# Mutational analysis of a minibinder against an ATP-binding cassette domain

The target was an ATP-binding cassette domain-containing protein from Chloroflexota, possibly represented here by a single domain.

Target sequence: MKLESILSCSGVSVSYTQNNSNVPVVSDVSFSVARGEIVSVIGRSGVGKTTLLRLAAGSLNPNEGLVTVCGTAPENARKDKLIGLVSQEDSLLPWLTVEGNIRISLTMGRTLQESHIDPIDVIIESVGLLKYSGFYPHQLSAGMKQRVAIARAFIHKPDLILLDEPFGHLDEITRTVLRETLIGLCRETKTSVLLVTHSIDEALAVSDRVLTLAGIPSTLTNQMNIDEVSRSDLASRNLLLESLSFERVN

Starting minibinder: MKTIEERFEEFLEDIIKKLKENKEELKENSEDLEILVAKIIEEPFFDFVEKVADNDDLDSITFFYYTHSYLPQIKKDVNKEIEELRK

In silico complex, binder last:
Amino acid sequence: MKLESILSCSGVSVSYTQNNSNVPVVSDVSFSVARGEIVSVIGRSGVGKTTLLRLAAGSLNPNEGLVTVCGTAPENARKDKLIGLVSQEDSLLPWLTVEGNIRISLTMGRTLQESHIDPIDVIIESVGLLKYSGFYPHQLSAGMKQRVAIARAFIHKPDLILLDEPFGHLDEITRTVLRETLIGLCRETKTSVLLVTHSIDEALAVSDRVLTLAGIPSTLTNQMNIDEVSRSDLASRNLLLESLSFERVN
Amino acid sequence: MKTIEERFEEFLEDIIKKLKENKEELKENSEDLEILVAKIIEEPFFDFVEKVADNDDLDSITFFYYTHSYLPQIKKDVNKEIEELRK
């Protein structure tokens, strides 16, 4: 019997049809994310990292294999509010306040029991925006807008958070502070995370495991377990960099 | 039965109607025009949300996908209407 996996991908392959041809993107991908585990997927641009997120979100079905979230089909988990998503673009609605943007995620889909929902000020305060609850997105910095997107993703207490390059537009100081906020929330609530990023430094900073997606079609070619020593270790960073590399034959 | 696309078209029509109803306020020299416009859009937006919230297949992630995809059109049409109202 397996330990509890919040996300499970077993033998997953995805192909797209293009010009009457089958174009494989990922092939025979297997991995899992345990409860409270933070897993990153690194890879070069365009190799299918977003495809893995779409599979986990239930917005894409695999051609082969099986994906489950919380023991059910990802589409059902999404509709049951078990999944949160934070993308590089915050996608805030410009006509809603901070509070309005966060609340709207509770309105759609399955009705949650009141005992499941904390007072909204709790989540707004946890991302450091309580004083800005009545502000509109144009009154916010890029980092503040991402904090709103984080709060919006967390308000329904998902079991799984999907992160798609969530800090890519931010300066280094803002990125560091926001990353600490997000990871702190995940650790406090034992929320499982799948993060896709091209940044090795980001993956090392936050992850329990780092997976490398590479090749054409892409497969998982490497896995590294991360601890406090390896987070700042140059050798660990170089091993991950090597996992992304192929050298041109000159 | 109306599609989500038809409901967004209605939402956009309602936005434009509300902007016209607030023509005089929009012509005034407001320090934050975007807040004024946001407040005008708020009522038609919640009317729209009420209509789509009864859709048992629409979750928040999918809702944000649709609203994000329509944002460029909404912005374009709203800006065009504001320009016309201020002439």
């Amino acid at each position: 019997m397996k330990l509890e996996s919040i996300l499970s991908c077993s033998g997953v392959s995805v192909s797209y049809t293009q010009n009457n041809s089958n174009v494989p993107v990922v092939s025979d991908v297997s991995f899992s994310v345990a409860r409270g585990e933070i897993v990153s997927v690194i890879g070069r641009s365009g190799v299918g990292k977003t495809t893995l997120l779409r599979l986990a979100a239930g917005s894409l079905n695999p051609n082969e294999g099986l994906v489950t979230v919380c023991g059910t089909a990802p589409e059902n988990a999404r509709k049951d509010k078990l999944i949160g998503l934070v993308s590089q673009e915050d996608s805030l609605l410009p006509w809603l306040t901070v509070e309005g943007n966060i609340r709207i995620s509770l309105t759609m889909g399955r009705t949650l029991q009141e005992s499941h929902i904390d007072p909204i000020d709790v989540i707004i305060e946890s991302v450091g925006l309580l004083k800005y609850s009545g502000f509109y997105p144009h009154q916010l910095s890029a980092g503040m807008k991402q904090r709103v997107a984080i709060a919006r993703a967390f308000i329904h207490k998902p079991d799984l958070i999907l992160l798609d390059e969530p800090f890519g537009h931010l300066d280094e100081i803002t990125r560091t502070v926001l990353r600490e906020t997000l990871i702190g929330l995940c650790r406090e609530t034992k929320t499982s995370v799948l993060l896709v990023t091209h940044s090795i430094d980001e993956a090392l900073a936050v992850s329990d495991r780092v997976l490398t997606l590479a090749g054409i079609p892409s497969t998982l070619t490497n896995q590294m377990n991360i601890d406090e020593v390896s987070r700042s270790d140059l050798a660990s960073r170089n091993l991950l960099l090597e996992s992304l590399s192929f050298e041109r034959v000159n | 039965m109306k599609t989500i696309e038809e409901r967004f078209e209605e939402f956009l029509e309602d936005i434009i109607k509300k902007l016209k109803e607030n023509k005089e306020e929009l012509k005034e020299n407001s320090e934050d025009l975007e807040i004024l416009v946001a407040k005008i859009i708020e009522e038609p937006f919640f009317d729209f949300v009420e209509k789509v919230a009864d859709n048992d297949d629409l979750d928040s992630i999918t809702f944000f996908y649709y609203t994000h995809s329509y944002l460029p059109q909404i912005k374009k049409d709203v800006n065009k209407e504001i320009e016309e109202l201020r002439k």

Every structure and binding outcome described here was predicted by computation, and none was measured.

Round 1. L58V, in the binder loop preceding helix 3, was predicted to be neutral, so the starting design remained the parent. Valine kept the hydrogen bond that leucine had made with target G109. This bond joined the two backbones, which probably explains its tolerance of a smaller side chain.

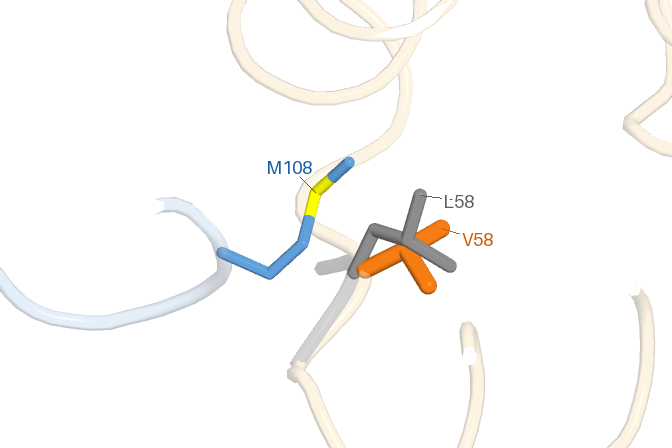
L58V beside target M108, with the old side chain in gray, the new one in orange and the target in blue. Only one of the repeated predictions is pictured each time, with dashes for its possible hydrogen bonds; some don't hold up in repeat predictions, and the text doesn't count them.

Round 2. T62Q, in helix 3, had no appreciable predicted effect and was not retained. Threonine had hydrogen-bonded to target R78, whereas glutamine simply rested against it. Nearby, binder Y65 replaced I61 against target L85, and such exchanges may have offset the lost bond.

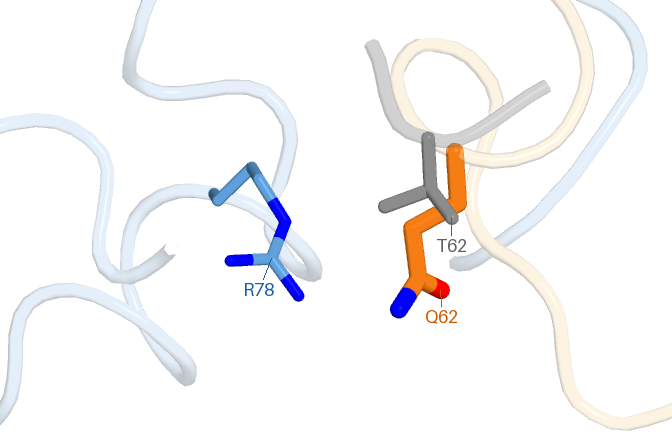
T62Q and target R78.

Round 3. E34D, in helix 2, was predicted to be neutral, leaving the parent unchanged. The shorter acid still touched target H138 but no longer hydrogen-bonded to it, suggesting that this bond contributed little.

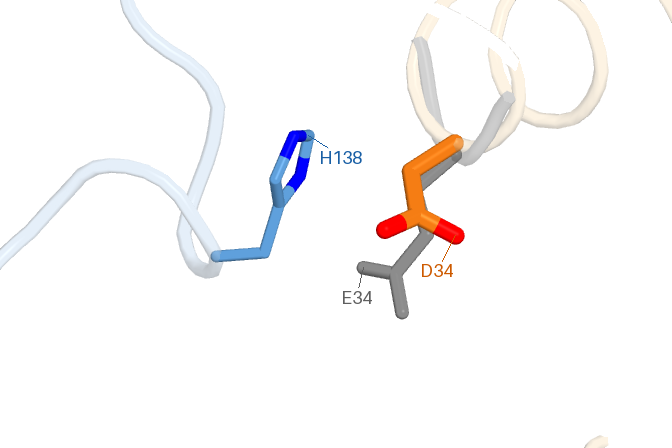
E34D next to target H138.

Round 4. For A38E/F64L, in helices 2 and 3, the predicted effect was strongly negative, and the pair was discarded. Binder A38 had sat against target W95 and Y136. Glutamate kept those neighbors, reached target P94 and hydrogen-bonded to target H138, which lost its contact with binder D32. At position 64, leucine stayed against target I104 and R152 but exchanged S105 for L93. Crowding a charge against aromatic rings could have been costly, although this round did not separate the mutations.

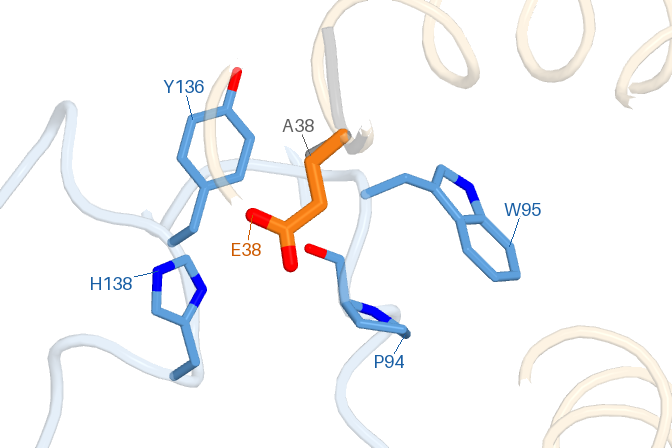
A38E among target P94, W95, Y136 and H138.

Round 5. E34V/L71K was predicted to be severely deleterious and was dropped. In the parent, E34 had bonded to target H138, while L71 in helix 3 lay against target P94 and W95. The variant could not be placed reliably on the target, so its contacts were unknown. Given the tolerance of E34D, a charged lysine on that nonpolar surface was the likelier cause, though an unproven one.

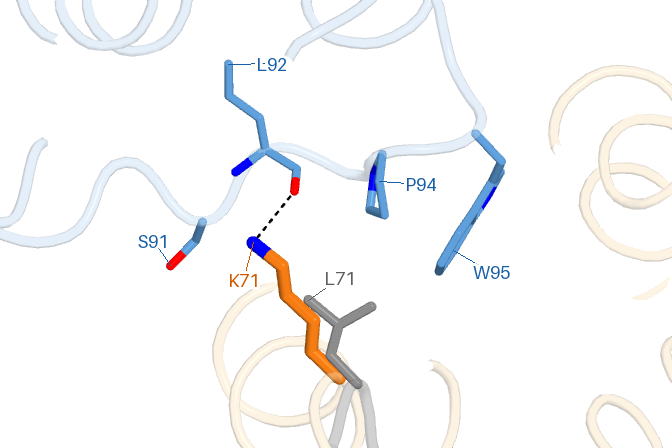
L71K with target S91, L92, P94 and W95.

Round 6. S60D, at the start of helix 3, had a positive predicted effect, and this variant became the parent. Serine had only leaned on target S105. Aspartate preserved that contact and added hydrogen bonds to target S105 and H156. Its carboxylate reaches farther than a serine hydroxyl and readily accepts hydrogen bonds, which plausibly suited this polar spot.

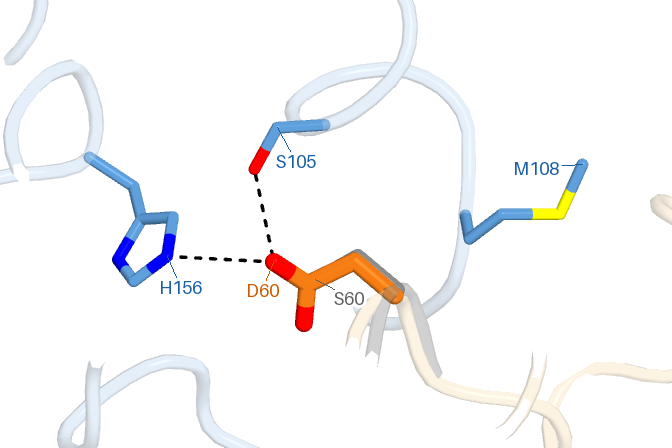
S60D with target S105, M108 and H156.

Round 7. A53K, in the loop after helix 2, was predicted to be neutral and was not adopted. Alanine had made no consistent contact, whereas the longer lysine reached target T107. Binder H68 meanwhile lost its hydrogen bond to target E89, perhaps cancelling any gain.

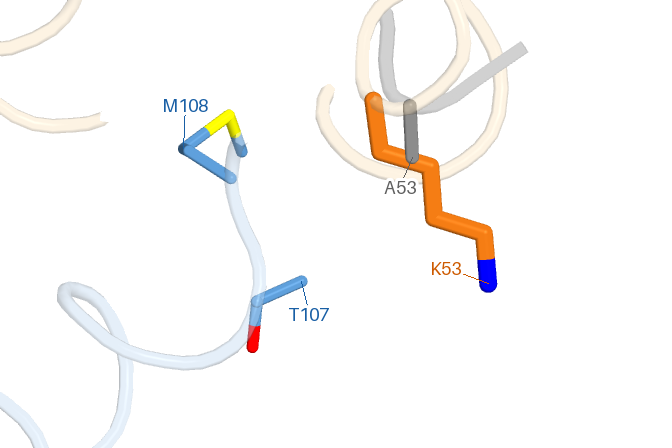
A53K near target T107 and M108.

Round 8. F45H, in helix 2, left predicted binding about the same, and the parent stood. Phenylalanine had contacted target L93, W95, L96 and I104. Histidine kept only W95 and L96 but formed a hydrogen bond with the tryptophan, while binder F63 gained contact with target I104. A smaller, polar ring thus appeared to be an acceptable substitute.

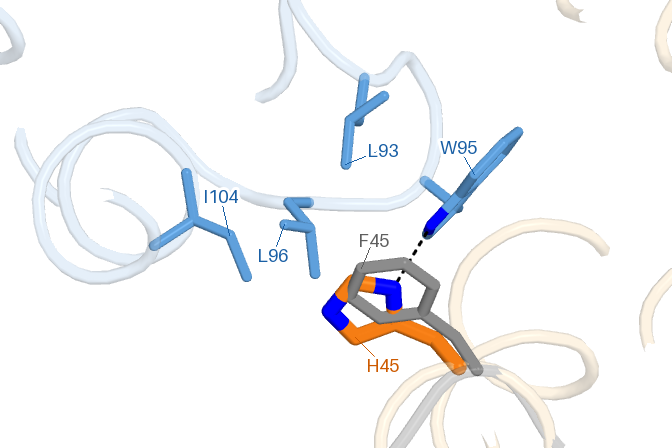
F45H against target L93, W95, L96 and I104.

Round 9. A53K/F64L was predicted to be beneficial, and both mutations joined S60D in the new parent. Lysine gave position 53 a contact with target M108, while leucine kept the contacts of phenylalanine with target I104 and R152 and released S105. The surroundings also shifted: binder L58, F63 and T67 gained target M108, I104 and W95, respectively. In exchange, binder V49 withdrew from target I104 and M108, and the backbone bond to target G109 disappeared. Because A53K alone had been neutral in the same parent, the gain probably required F64L, whether by itself or with the lysine. The smaller side chain may have let helix 3 settle more favorably. This result also cast suspicion on A38E in round 4.

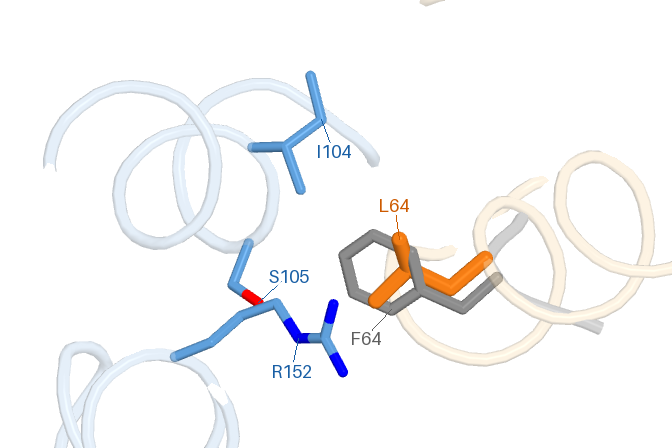
F64L with target I104, S105 and R152.

Round 10. The predicted effect of D59G, just before helix 3, was strongly negative, so aspartate was kept. It had lain against target R78 and K79 and formed a salt bridge with R78. Glycine merely grazed target M108 and G109. Loss of the charge pairing was the simplest explanation, and a more flexible loop may have added to the cost.

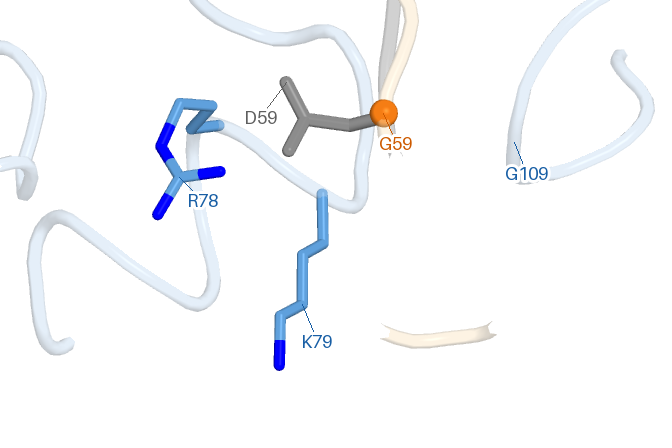
D59G with target R78, K79 and G109.

Round 11. F11I, in helix 1, was predicted to be deleterious and was rejected. Phenylalanine had reached target W95, but isoleucine made no lasting contact with the target. Binder T67 also lost W95, and gains elsewhere, including the restored backbone bond to target G109, did not compensate. The branched side chain was probably too short to replace the ring.

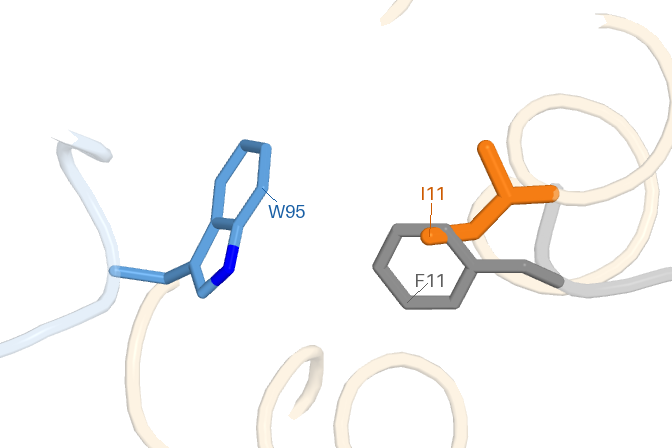
F11I and target W95.

Round 12. K27R/E34P had a neutral predicted effect and was not carried forward. Position 27, in helix 1, had no stable target contact as either lysine or arginine. Proline at position 34 touched target H138 without the hydrogen bond made by glutamate, again suggesting that the bond was dispensable. Proline is often tolerated near the start of a helix, where this one sat.

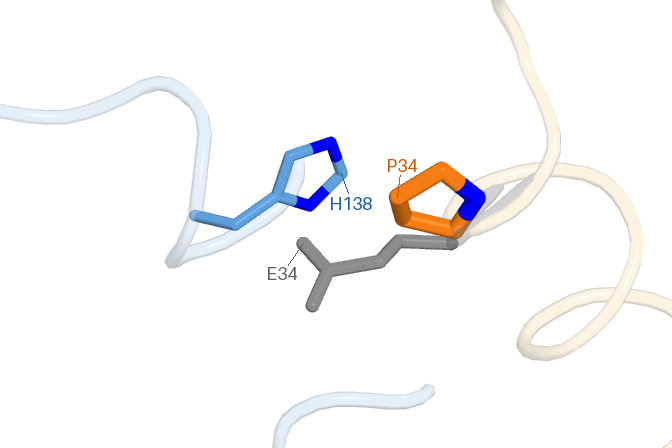
E34P beside target H138.

Round 13. With F45E/I61D, the predicted effect was sharply negative, and the parent was retained. Binder F45 had covered target L93, W95, L96 and I104, while I61 in helix 3 fitted against target R78, I83, G84 and L85. No trustworthy bound arrangement emerged for the variant. Both mutations put acids at largely nonpolar sites, where shedding water from a charge is expensive, so either or both could have been responsible.

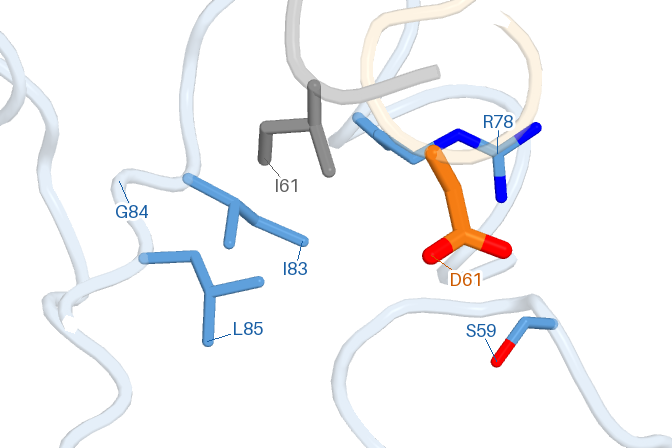
I61D, with the variant laid onto the pose of the parent, near target S59, R78, I83, G84 and L85.

Round 14. L58M/I74D was predicted to be highly deleterious and was set aside. Methionine preserved the loop contact with target M108. In helix 3, aspartate lost the contact that I74 had made with target W95, and binder L64, T67 and H68 lost packing against target I104, W95 and S91, respectively. This pattern pointed toward I74D, although neither mutation was tested alone.

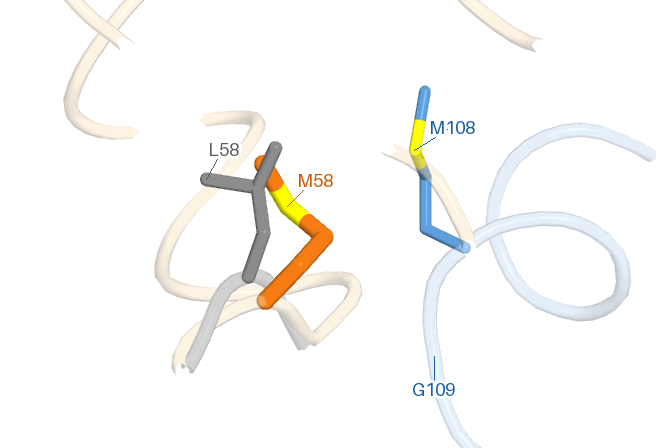
L58M near target M108 and G109.

Round 15. L58P was predicted to be neutral and did not displace the parent. Like leucine, proline lay against target M108, and it also recovered the backbone bond to target G109. Binder K53 gained a hydrogen bond to the backbone of target T107, but binder D57 lost its salt bridge to target K79. These changes along the loop apparently balanced out.

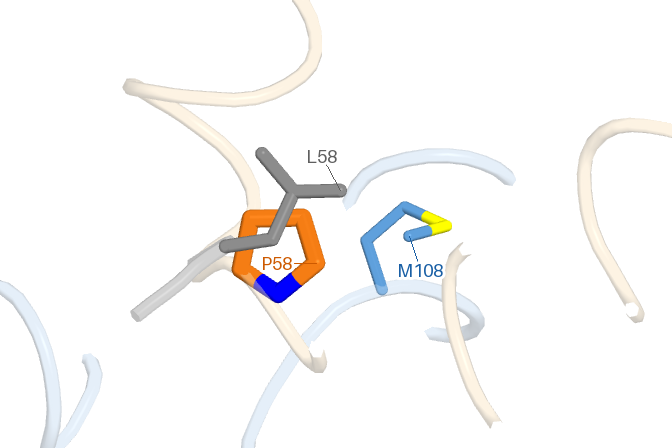
L58P against target M108.

Round 16. I35V, in helix 2, made little difference to predicted binding and was not kept. Isoleucine had touched target Y136 and H138, whereas valine, one carbon smaller, touched only Y136. The additional reach therefore seemed unimportant.

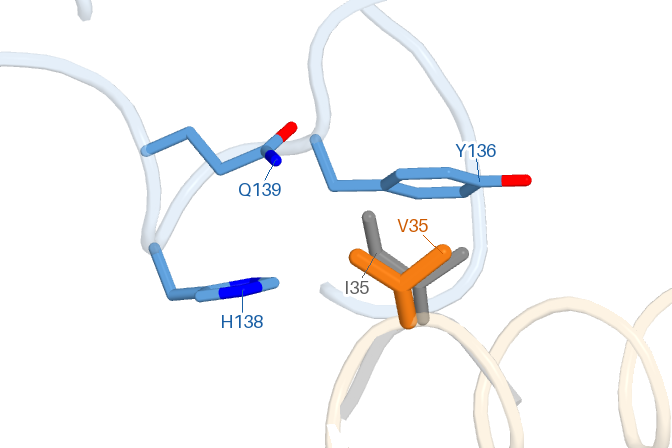
I35V with target Y136, H138 and Q139.

Round 17. F11V had a negative predicted effect, and phenylalanine stayed in the parent. Like isoleucine in round 11, valine failed to maintain the contact with target W95. Hydrophobic character alone appeared insufficient here, although these mutations could not distinguish a need for length from a need for an aromatic ring.

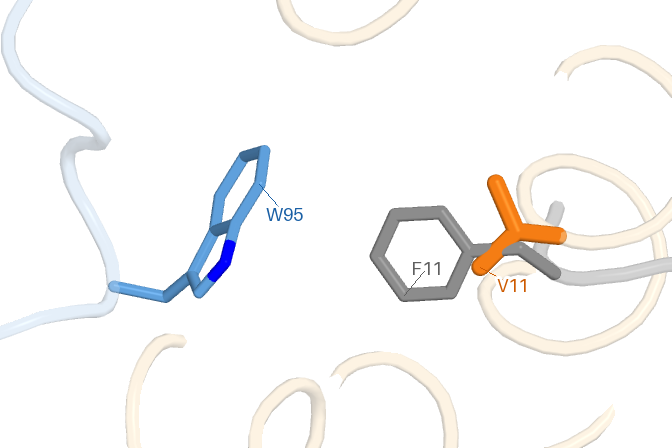
F11V and target W95.

Round 18. D32E/I35V was predicted to be neutral, so the parent was unchanged. Binder D32, in the loop before helix 2, had hydrogen-bonded to target H138, whereas glutamate only brushed target H138 and Q139. Valine again kept target Y136 and lost H138. Even together, these losses around the histidine seemed to cost little.

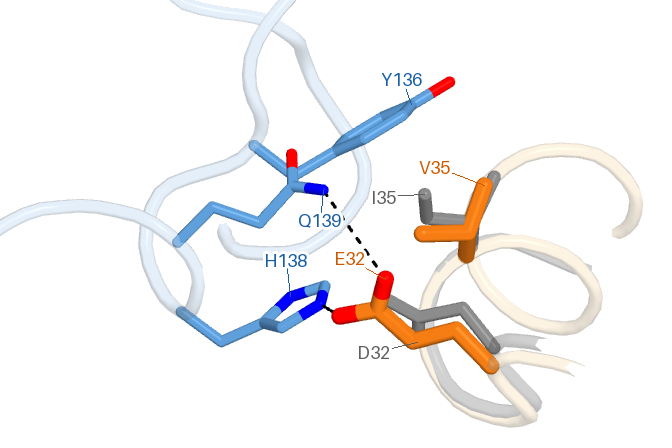
D32E/I35V with target Y136, H138 and Q139.

The best design overall was the parent established in round 9, carrying S60D and A53K/F64L. It was predicted to bind better than the starting design, and its interface was modelled with confidence.

Final minibinder: MKTIEERFEEFLEDIIKKLKENKEELKENSEDLEILVAKIIEEPFFDFVEKVKDNDDLDDITFLYYTHSYLPQIKKDVNKEIEELRK

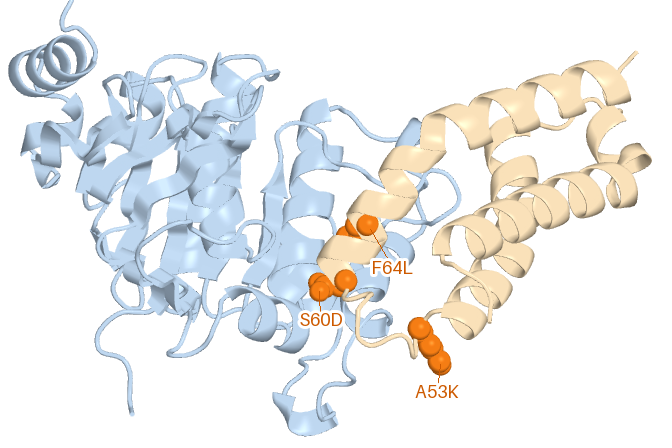
The whole final complex, with the target in pale blue, the binder in pale orange and the side chains that differ from the start as orange spheres.

Taken together, the predictions favored a binder that surrounded target W95 and its neighbors L93, P94 and L96 with uncharged, mostly hydrophobic side chains. Binder F11, A38, I41, F45, F46, T67, L71 and I74 formed this surface. Position 11 did better with phenylalanine than with shorter branched residues, whereas position 45 accepted either phenylalanine or histidine. Binder I61, F63 and L64 extended the nonpolar contact to target I83, L85, I104 and M108, with leucine favored at position 64 in the company of K53 and D60.

The favored acidic residues faced complementary partners: binder D59 paired with target R78, and binder D60 lay beside target S105 and H156. Binder positions 32, 34, 35, 58 and 62 were more permissive, each accepting a substitution without predicted gain. The predictions argued against shortening F11 or replacing D59 with glycine. They also disfavored every variant that introduced a charge at binder position 38, 45, 61, 71 or 74, although that evidence came entirely from paired mutations.